Mutating a nanobody against a Pseudomonas syringae WGR domain protein

The target is a WGR domain-containing protein from the Pseudomonas syringae group, possibly just one domain of it. Every complex here is a model, and every binding outcome is a prediction rather than a measurement.

Target sequence: MNAPLRFNDALLIAGHAFEPFQCVAWAPQDGNGELSLTVIDRTSNRIGRKQIPSSTYSDKRQLASALEQARAEISNEGYDLEPWTMPA

Starting nanobody: DVQLVESGGGLVQPGGSLRLSCAASGDISNAERVGWYRQAPGKQRELVATIYGGGSIKYADSVKGRFTISRDNAKNTVYLQMNSLRPEDTAVYYCNALLRLSEHVLIEYWGQGTLVTVSS

Backbone model:
């Protein structure tokens, strides 16, 4: 049985999924615990955006799928992401 | 983890003053930026004032000369002194901090907000 990912663990995983670009994360204090991610390039242009509910980011397989989808969207726009796999 | 708690909001007459405080539960002295945003009913959240990590300060044009942002790193607190208040300053005021969590990750923290109502 896999333990649910905590918010901080999910955030650190998500941050590595979009290297070499920076990831800005945010969770509303009174919200439903949703993880909001914005991926930015070196000139601070937004190149990707994803909102991930806690039911998704707390599950490693669902988080991996969400991040892979976001990576594909960014790559399809012509940005070069470093290889990434979901950590064990 | 950092929590931001705003205080100092309230009802004030036009021309009056308020001082908002934002107390942080963790160390924000090395934040990339700290600041204040506001959101009036039916409007988008907008920047009011920001202190950047290098010490530079930016104000929205609508508040220049009337509002002053400051910080006290020893108390982990950010302040907004609001003078010459106008009815259009009525909004929920939010404290914001942008911290670097890792080489590739920034995290943005928001407070719950404090209501400022400027009405005669």
């Amino acid at each position: 049985m896999n333990a649910p990912l905590r918010f901080n663990d999910a955030l650190l995983i998500a941050g590595h999924a979009f290297e070499p670009f920076q990831c800005v994360a945010w969770a509303p204090q009174d919200g439903n615990g949703e993880l909001s991610l914005t991926v930015i390039d070196r000139t601070s242009n937004r190149i990707g955006r994803k909102q991930i509910p806690s039911s998704t980011y707390s599950d490693k397989r669902q988080l991996a799928s969400a991040l892979e989808q976001a990576r594909a969207e960014i790559s399809n726009e012509g940005y070069d992401l470093e290889p990434w796999t979901m950590p064990a | 983890d950092v929590q931001l708690v705003e205080s100092g909001g309230g009802l004030v007459q036009p021309g009056g003053s308020l001082r908002l405080s934002c107390a942080a539960s963790g160390d924000i002295s090395n934040a990339e930026r700290v600041g204040w945003y506001r959101q009036a009913p039916g409007k988008q959240r907008e920047l009011v004032a920001t202190i950047y990590g290098g010490g530079s300060i930016k104000y929205a044009d609508s508040v220049k000369g009337r509002f002053t942002i400051s910080r006290d790193n020893a108390k982990n607190t950010v302040y907004l002194q609001m003078n010459s208040l106008r009815p259009e300053d009525t909004a929920v005021y939010y404290c914001n901090a942008l911290l670097r969590l890792s080489e590739h990750v920034l995290i943005e923290y928001w407070g719950q907000g404090t209501l400022v109502t400027v009405s005669s």

Residues are numbered sequentially along each chain, not by an antibody scheme. The nanobody binds mainly through CDR3, where the backbone of His104, Leu106 and Glu108 hydrogen-bonds to Cys23 and Ala25 in a target strand. Binder Leu101, Val105 and Ile107 rest on a target helix around Leu11. From the framework, Trp110 meets target Trp26, and Gln112 reaches target Gln29 and Asp30. Each mutant is built from and compared with the incumbent, the best design so far. All mutations are in the binder's CDR3.

Is Glu108Lys likely to make the binder stickier toward the target?

Result: No, likely unchanged. Lysine keeps the backbone bond to target Ala25, adds one to Ala27 and lies against Val24 and Trp26. Neither these contacts nor the reversed charge brings a predicted gain, so the starting design stays.

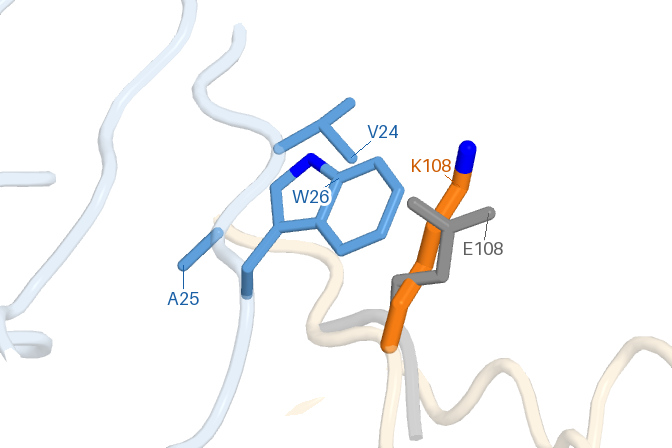
Glu108Lys beside target Val24, Ala25 and Trp26, with the old side chain gray, the new one orange and target residues blue. Here and below, any dashes link polar atoms that lie close in one sampled model; the discussion ignores those that don't recur across predictions.

Does Arg100Asn/Ile107Val render the binder less effective at binding?

Result: Yes, it is predicted to be less effective. Arg100 only grazes target Gln22, while Ile107 sits on Leu11. The mutant has no reliable modeled position. Valine may cover the helix less well, but either mutation could be responsible.

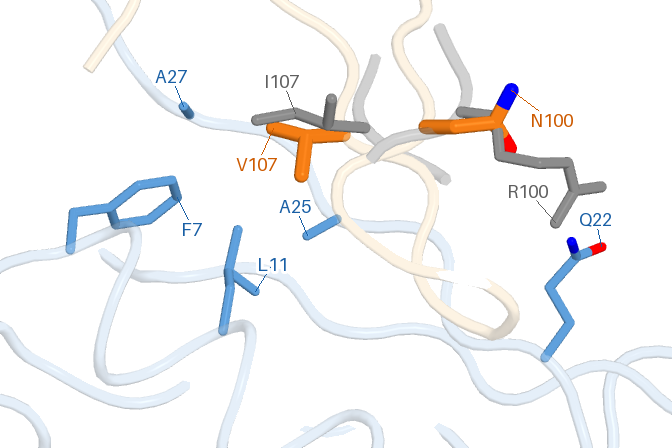
Arg100Asn/Ile107Val near target Phe7, Leu11, Gln22 and Ala25.

What would you expect from Leu98Gly/His104Lys?

Result: Expect weaker binding. In the incumbent, Leu98 brushes target Val24, and His104 leans on Glu19 and bonds to the Cys23 backbone. The mutant cannot be placed with confidence. Glycine might loosen the base of the loop, though its effect cannot be separated from the lysine's.

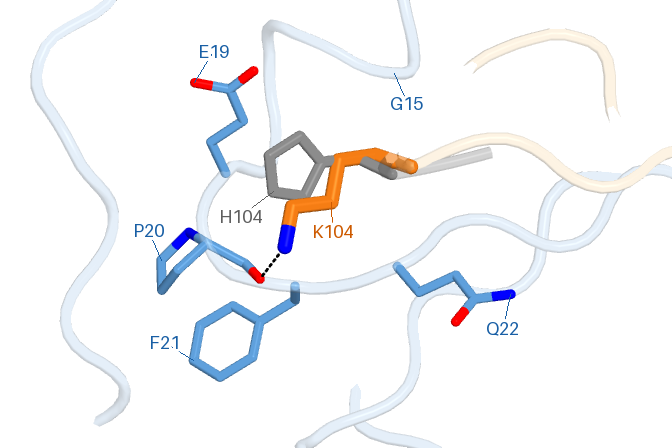
His104Lys near target Gly15, Glu19 and Gln22.

Which direction does binding move with Leu106Phe/Glu108Asp?

Result: Nowhere; predicted binding stays flat. Both positions keep their backbone bonds to the target strand, and Phe106 touches Gln22 as well as Val24. Backbone pairing can accommodate different side chains, which may explain the tolerance. The incumbent stays.

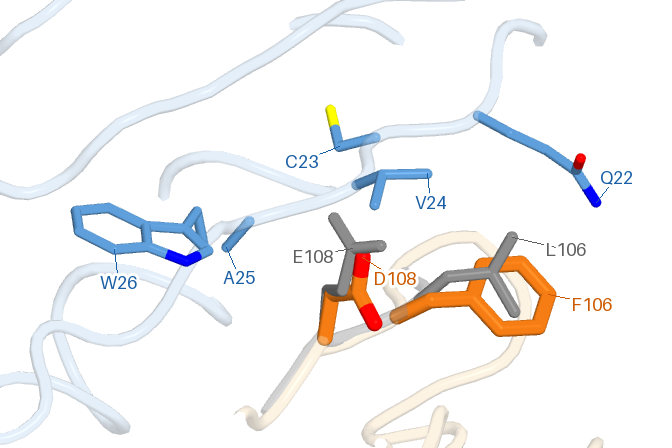
Leu106Phe/Glu108Asp along the target strand from Gln22 to Trp26.

Is Glu103Gly/Leu106Ile likely to make the binder stickier?

Result: No, likely less sticky. Glu103 hardly meets target Gln22, whereas Leu106 pairs with the strand and covers Val24. No dependable arrangement emerges for the mutant. Glycine's flexibility or isoleucine's branching near the backbone could be the cause.

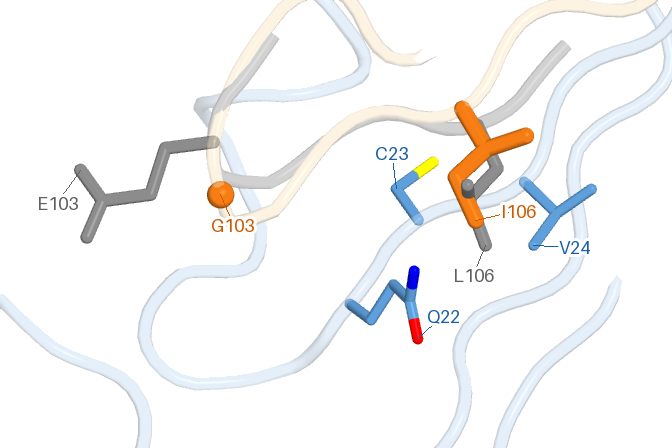
Glu103Gly/Leu106Ile beside target Gln22, Cys23 and Val24.

Does Glu103Arg/His104Thr make the binder less effective?

Result: No, it is predicted to be more effective, and it becomes the incumbent. The contacts do not show why: Arg103 still only skims target Gln22, and Thr104 keeps histidine's contacts with Glu19 and Cys23. Replacing a negative charge with a positive one near target Glu19 may help, but neither mutation is tested alone.

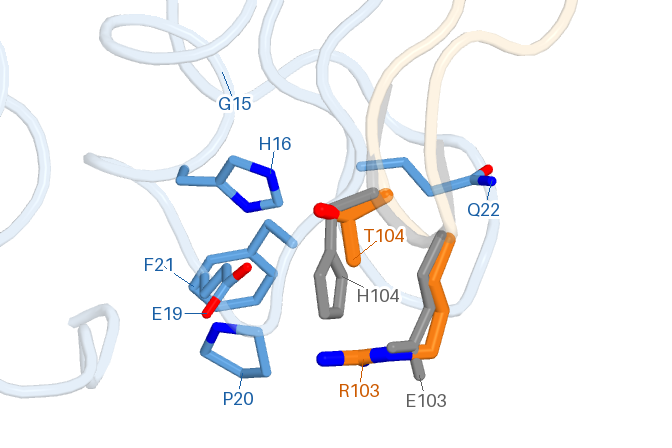
Glu103Arg/His104Thr near target His16, Glu19 and Gln22.

What would you expect from Thr104Leu/Leu106Ile?

Result: Expect much weaker binding. Both original residues hydrogen-bond to the target strand through their backbones, and the mutant has no trustworthy placement. Changing them together may disturb that pairing.

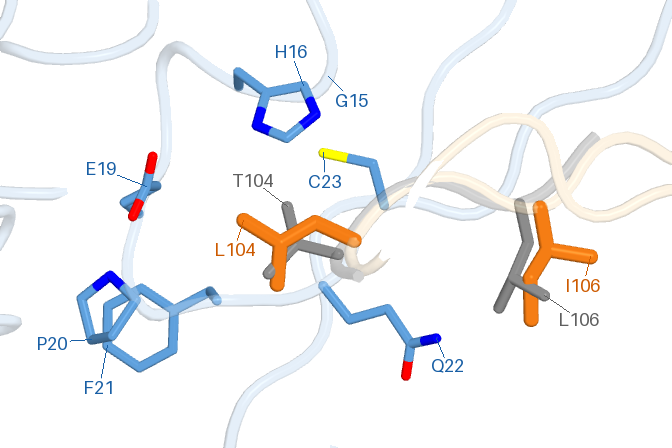
Thr104Leu/Leu106Ile near target Gly15, Glu19 and Cys23.

Which direction does binding move with Arg100Tyr/Leu106Ile?

Result: Sharply downward in the prediction. The mutations replace a marginal contact with target Gln22 and the leucine over Val24, and the model finds no convincing fit. Ile106 recurs in weaker mutants, which makes it suspect, although it always comes with another mutation.

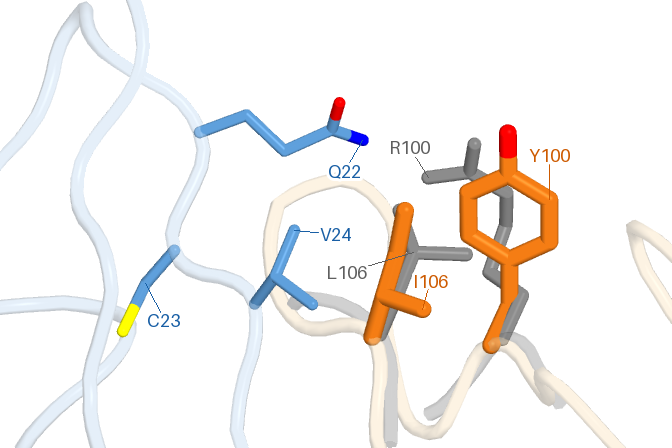
Arg100Tyr/Leu106Ile beside target Gln22, Cys23 and Val24.

Is Thr104Leu/Glu108Asp likely to make the binder stickier?

Result: No, likely less sticky. The incumbent bonds to target Cys23 and Ala25 from these positions, while the mutant's placement is uncertain. Asp108 was tolerated alongside Phe106, so suspicion leans toward Leu104.

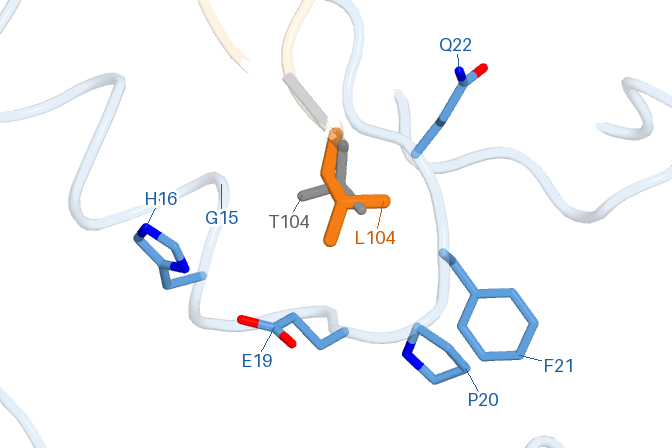
Thr104Leu near target Gly15, His16 and Glu19.

Does Thr104Leu alone make the binder less effective?

Result: Yes, the prediction is less effective binding. Like threonine, leucine rests on target Glu19 and keeps the backbone bond to Cys23, so the contacts leave the loss unexplained. It does suggest that Ile106 deepened the drop when the two were combined.

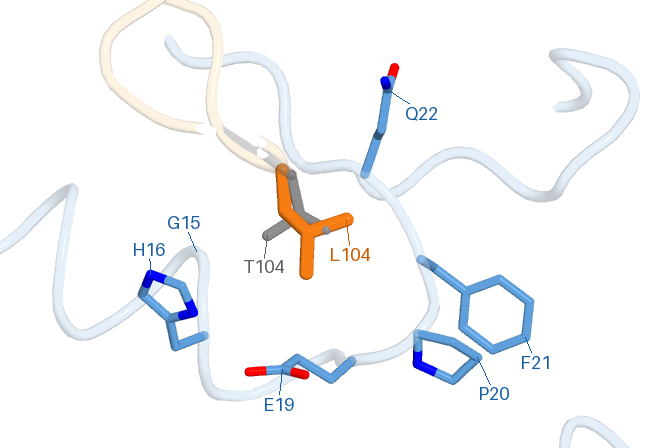
Thr104Leu beside target Glu19, Phe21 and Gln22.

What would you expect from Arg103Asn/Glu108Tyr?

Result: Expect roughly unchanged binding. Asn103 loses arginine's faint contact with target Gln22. Tyr108 lies on Val24 and Trp26 and adds a backbone bond to Ala27, while binder Ile107 gains contact with Ala25. As with Lys108, extra contact brings no net predicted benefit, and the incumbent stays.

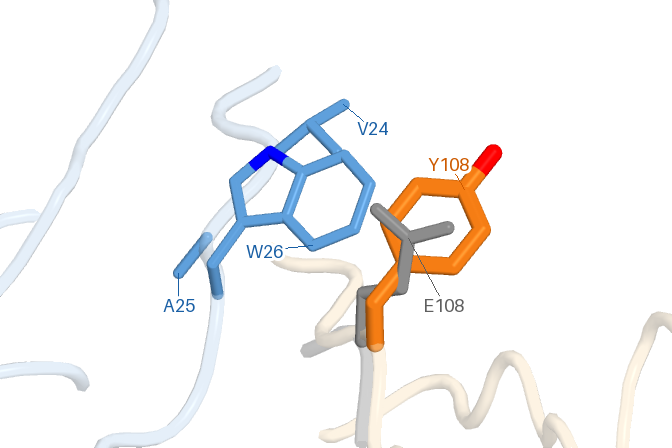
Glu108Tyr beside target Val24, Ala25 and Trp26.

Which direction does binding move with Leu98Tyr/Val105Thr?

Result: Steeply downward, as modeled. Leu98 lightly touches target Val24, and Val105 nestles against Gly15 and His16 on the helix. The mutant has no credible docked position. Threonine puts a hydroxyl where a methyl group was, and tyrosine could crowd the loop; either might be costly.

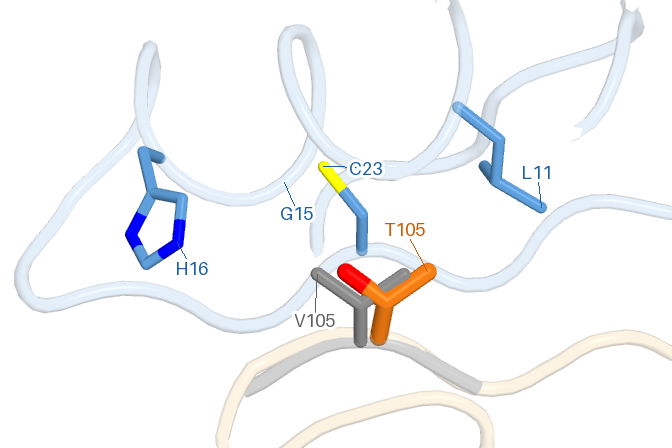
Val105Thr near target Leu11, Gly15 and His16.

Is Leu101Trp/Thr104Asn likely to make the binder stickier?

Result: Yes, likely stickier, and this is the new incumbent. Tryptophan's broad ring keeps the contacts with target Leu11 and Leu12 and extends to Asn8. Asn104 retains the Cys23 backbone bond, adds packing on Gly15 and hydrogen-bonds to His16 and Glu19. Binder Arg100 gains a hydrogen bond to Gln22, while Val105 leaves Gly15. This mutant alone cannot divide the credit.

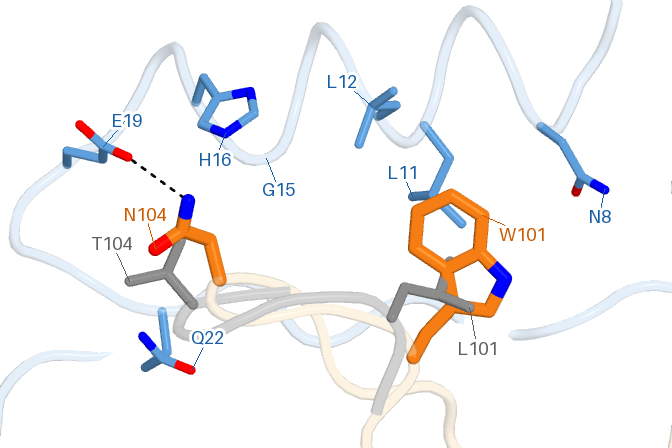
Leu101Trp/Thr104Asn beside target Asn8, Leu11, Leu12, His16 and Glu19.

Does Asn104Arg/Leu106Phe make the binder less effective?

Result: Yes, less effective in the model. Arg104 forms a salt bridge with target Glu19 but gives up Gly15 and His16. Phe106 again reaches Gln22, and binder Arg100 loses its bond to that residue. Since Phe106 was tolerated earlier, arginine's poorer fit against the helix is a plausible but unproven cause.

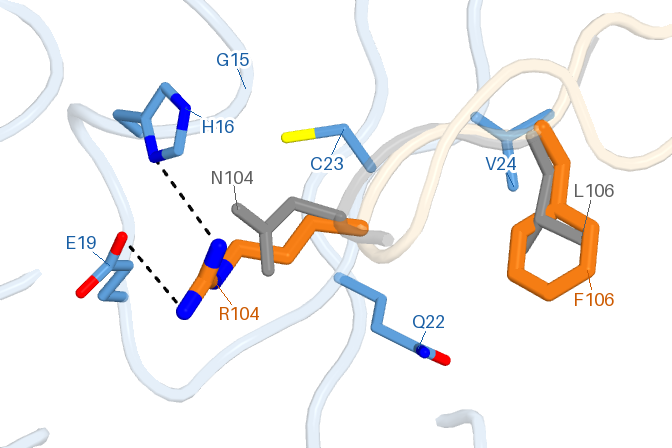
Asn104Arg/Leu106Phe near target His16, Glu19, Gln22 and Val24.

What would you expect from Asn104Leu?

Result: Expect about the same binding, so Asn104 stays. Leucine trades the hydrogen bonds to target His16 and Glu19 for packing across Gly15, His16 and Glu19, while binder Glu108 and Tyr109 lose touch with Ala27. Asparagine's polar bonds therefore look dispensable. This mutant differs from the weaker Thr104Leu mutant only by Trp101, which points to the tryptophan as a source of predicted strength.

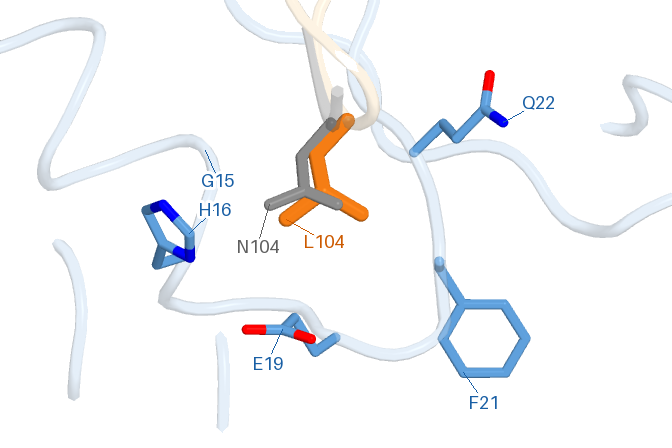
Asn104Leu beside target Gly15, His16 and Glu19.

Which direction does binding move with Arg103Tyr?

Result: The prediction stays level, and Arg103 remains. In this incumbent, Arg103 has a salt bridge with target Glu19 and a backbone hydrogen bond to Gln22; tyrosine makes no lasting contact. Binder Arg100 loses its Gln22 bond, and Asn104 trades its Gly15 packing and His16 bond for bonds to the Gly15 and Phe21 backbones. The salt bridge seems inessential, perhaps because this rearrangement compensates.

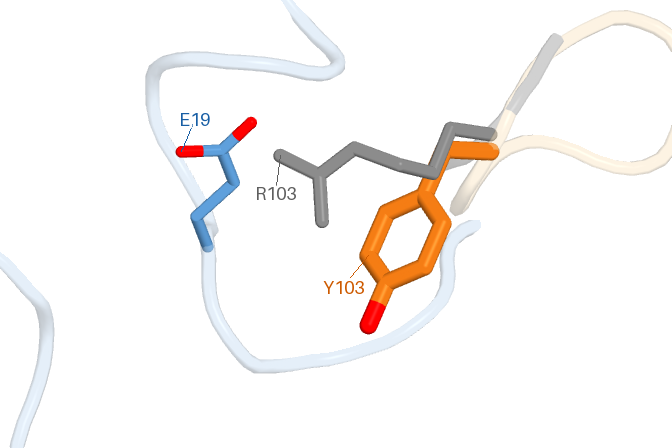
Arg103Tyr beside target Glu19.

Is Ile107Phe likely to make the binder stickier?

Result: Yes, likely stickier, and it takes over as incumbent. Isoleucine touches target Leu11 and Ala27, whereas phenylalanine reaches Phe7, Leu11, Ala25 and Trp26. The larger ring probably fills the nonpolar space between helix and strand better, outweighing the loss of Ala27 contacts at binder positions 107 to 109.

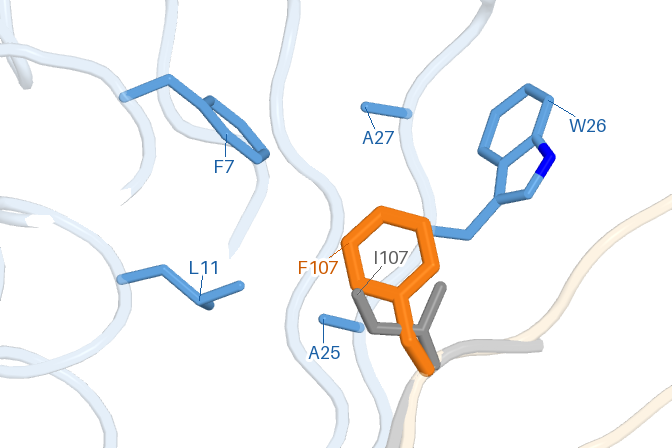
Ile107Phe among target Phe7, Leu11, Ala25, Trp26 and Ala27.

The best design overall carries Leu101Trp/Glu103Arg/His104Asn/Ile107Phe. It is predicted to bind far better than the starting nanobody, although confidence in its modeled interface is only moderate.

Final nanobody: DVQLVESGGGLVQPGGSLRLSCAASGDISNAERVGWYRQAPGKQRELVATIYGGGSIKYADSVKGRFTISRDNAKNTVYLQMNSLRPEDTAVYYCNALLRWSRNVLFEYWGQGTLVTVSS

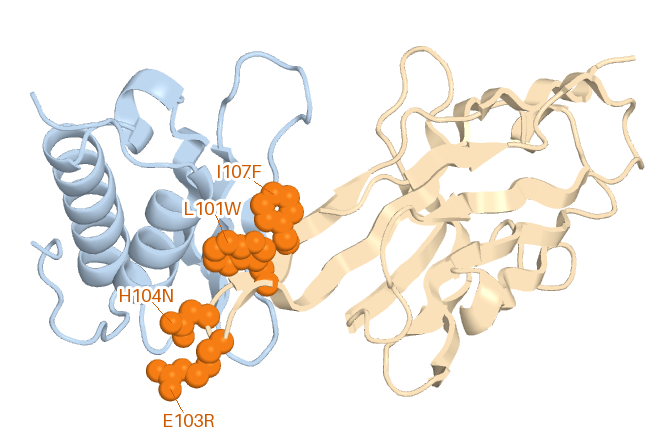
The final complex, with the target pale blue, the binder pale orange and side chains that differ from the start shown as orange spheres.

The predictions favor a CDR3 that pairs with target Cys23 and Ala25 through the backbone of binder positions 104, 106 and 108, while large aromatic side chains cover the neighboring helix. Trp101 suits target Asn8, Leu11 and Leu12, and Phe107 suits the patch of Phe7, Leu11, Ala25 and Trp26. Binder Val105, Leu106 and Trp110 supply further nonpolar contact throughout. With Trp101 present, position 104 accepts asparagine or leucine, both of which reach the helix.

Positions 103 and 108 tolerate varied side chains, and neither salt bridges to target Glu19 nor extra packing from position 108 show a clear predicted reward. The models argue most against Ile106. They also counsel caution with Val107, Thr105, lysine or arginine at 104, Gly103 and replacements of Leu98 or Arg100, though all of these appear only in double mutants.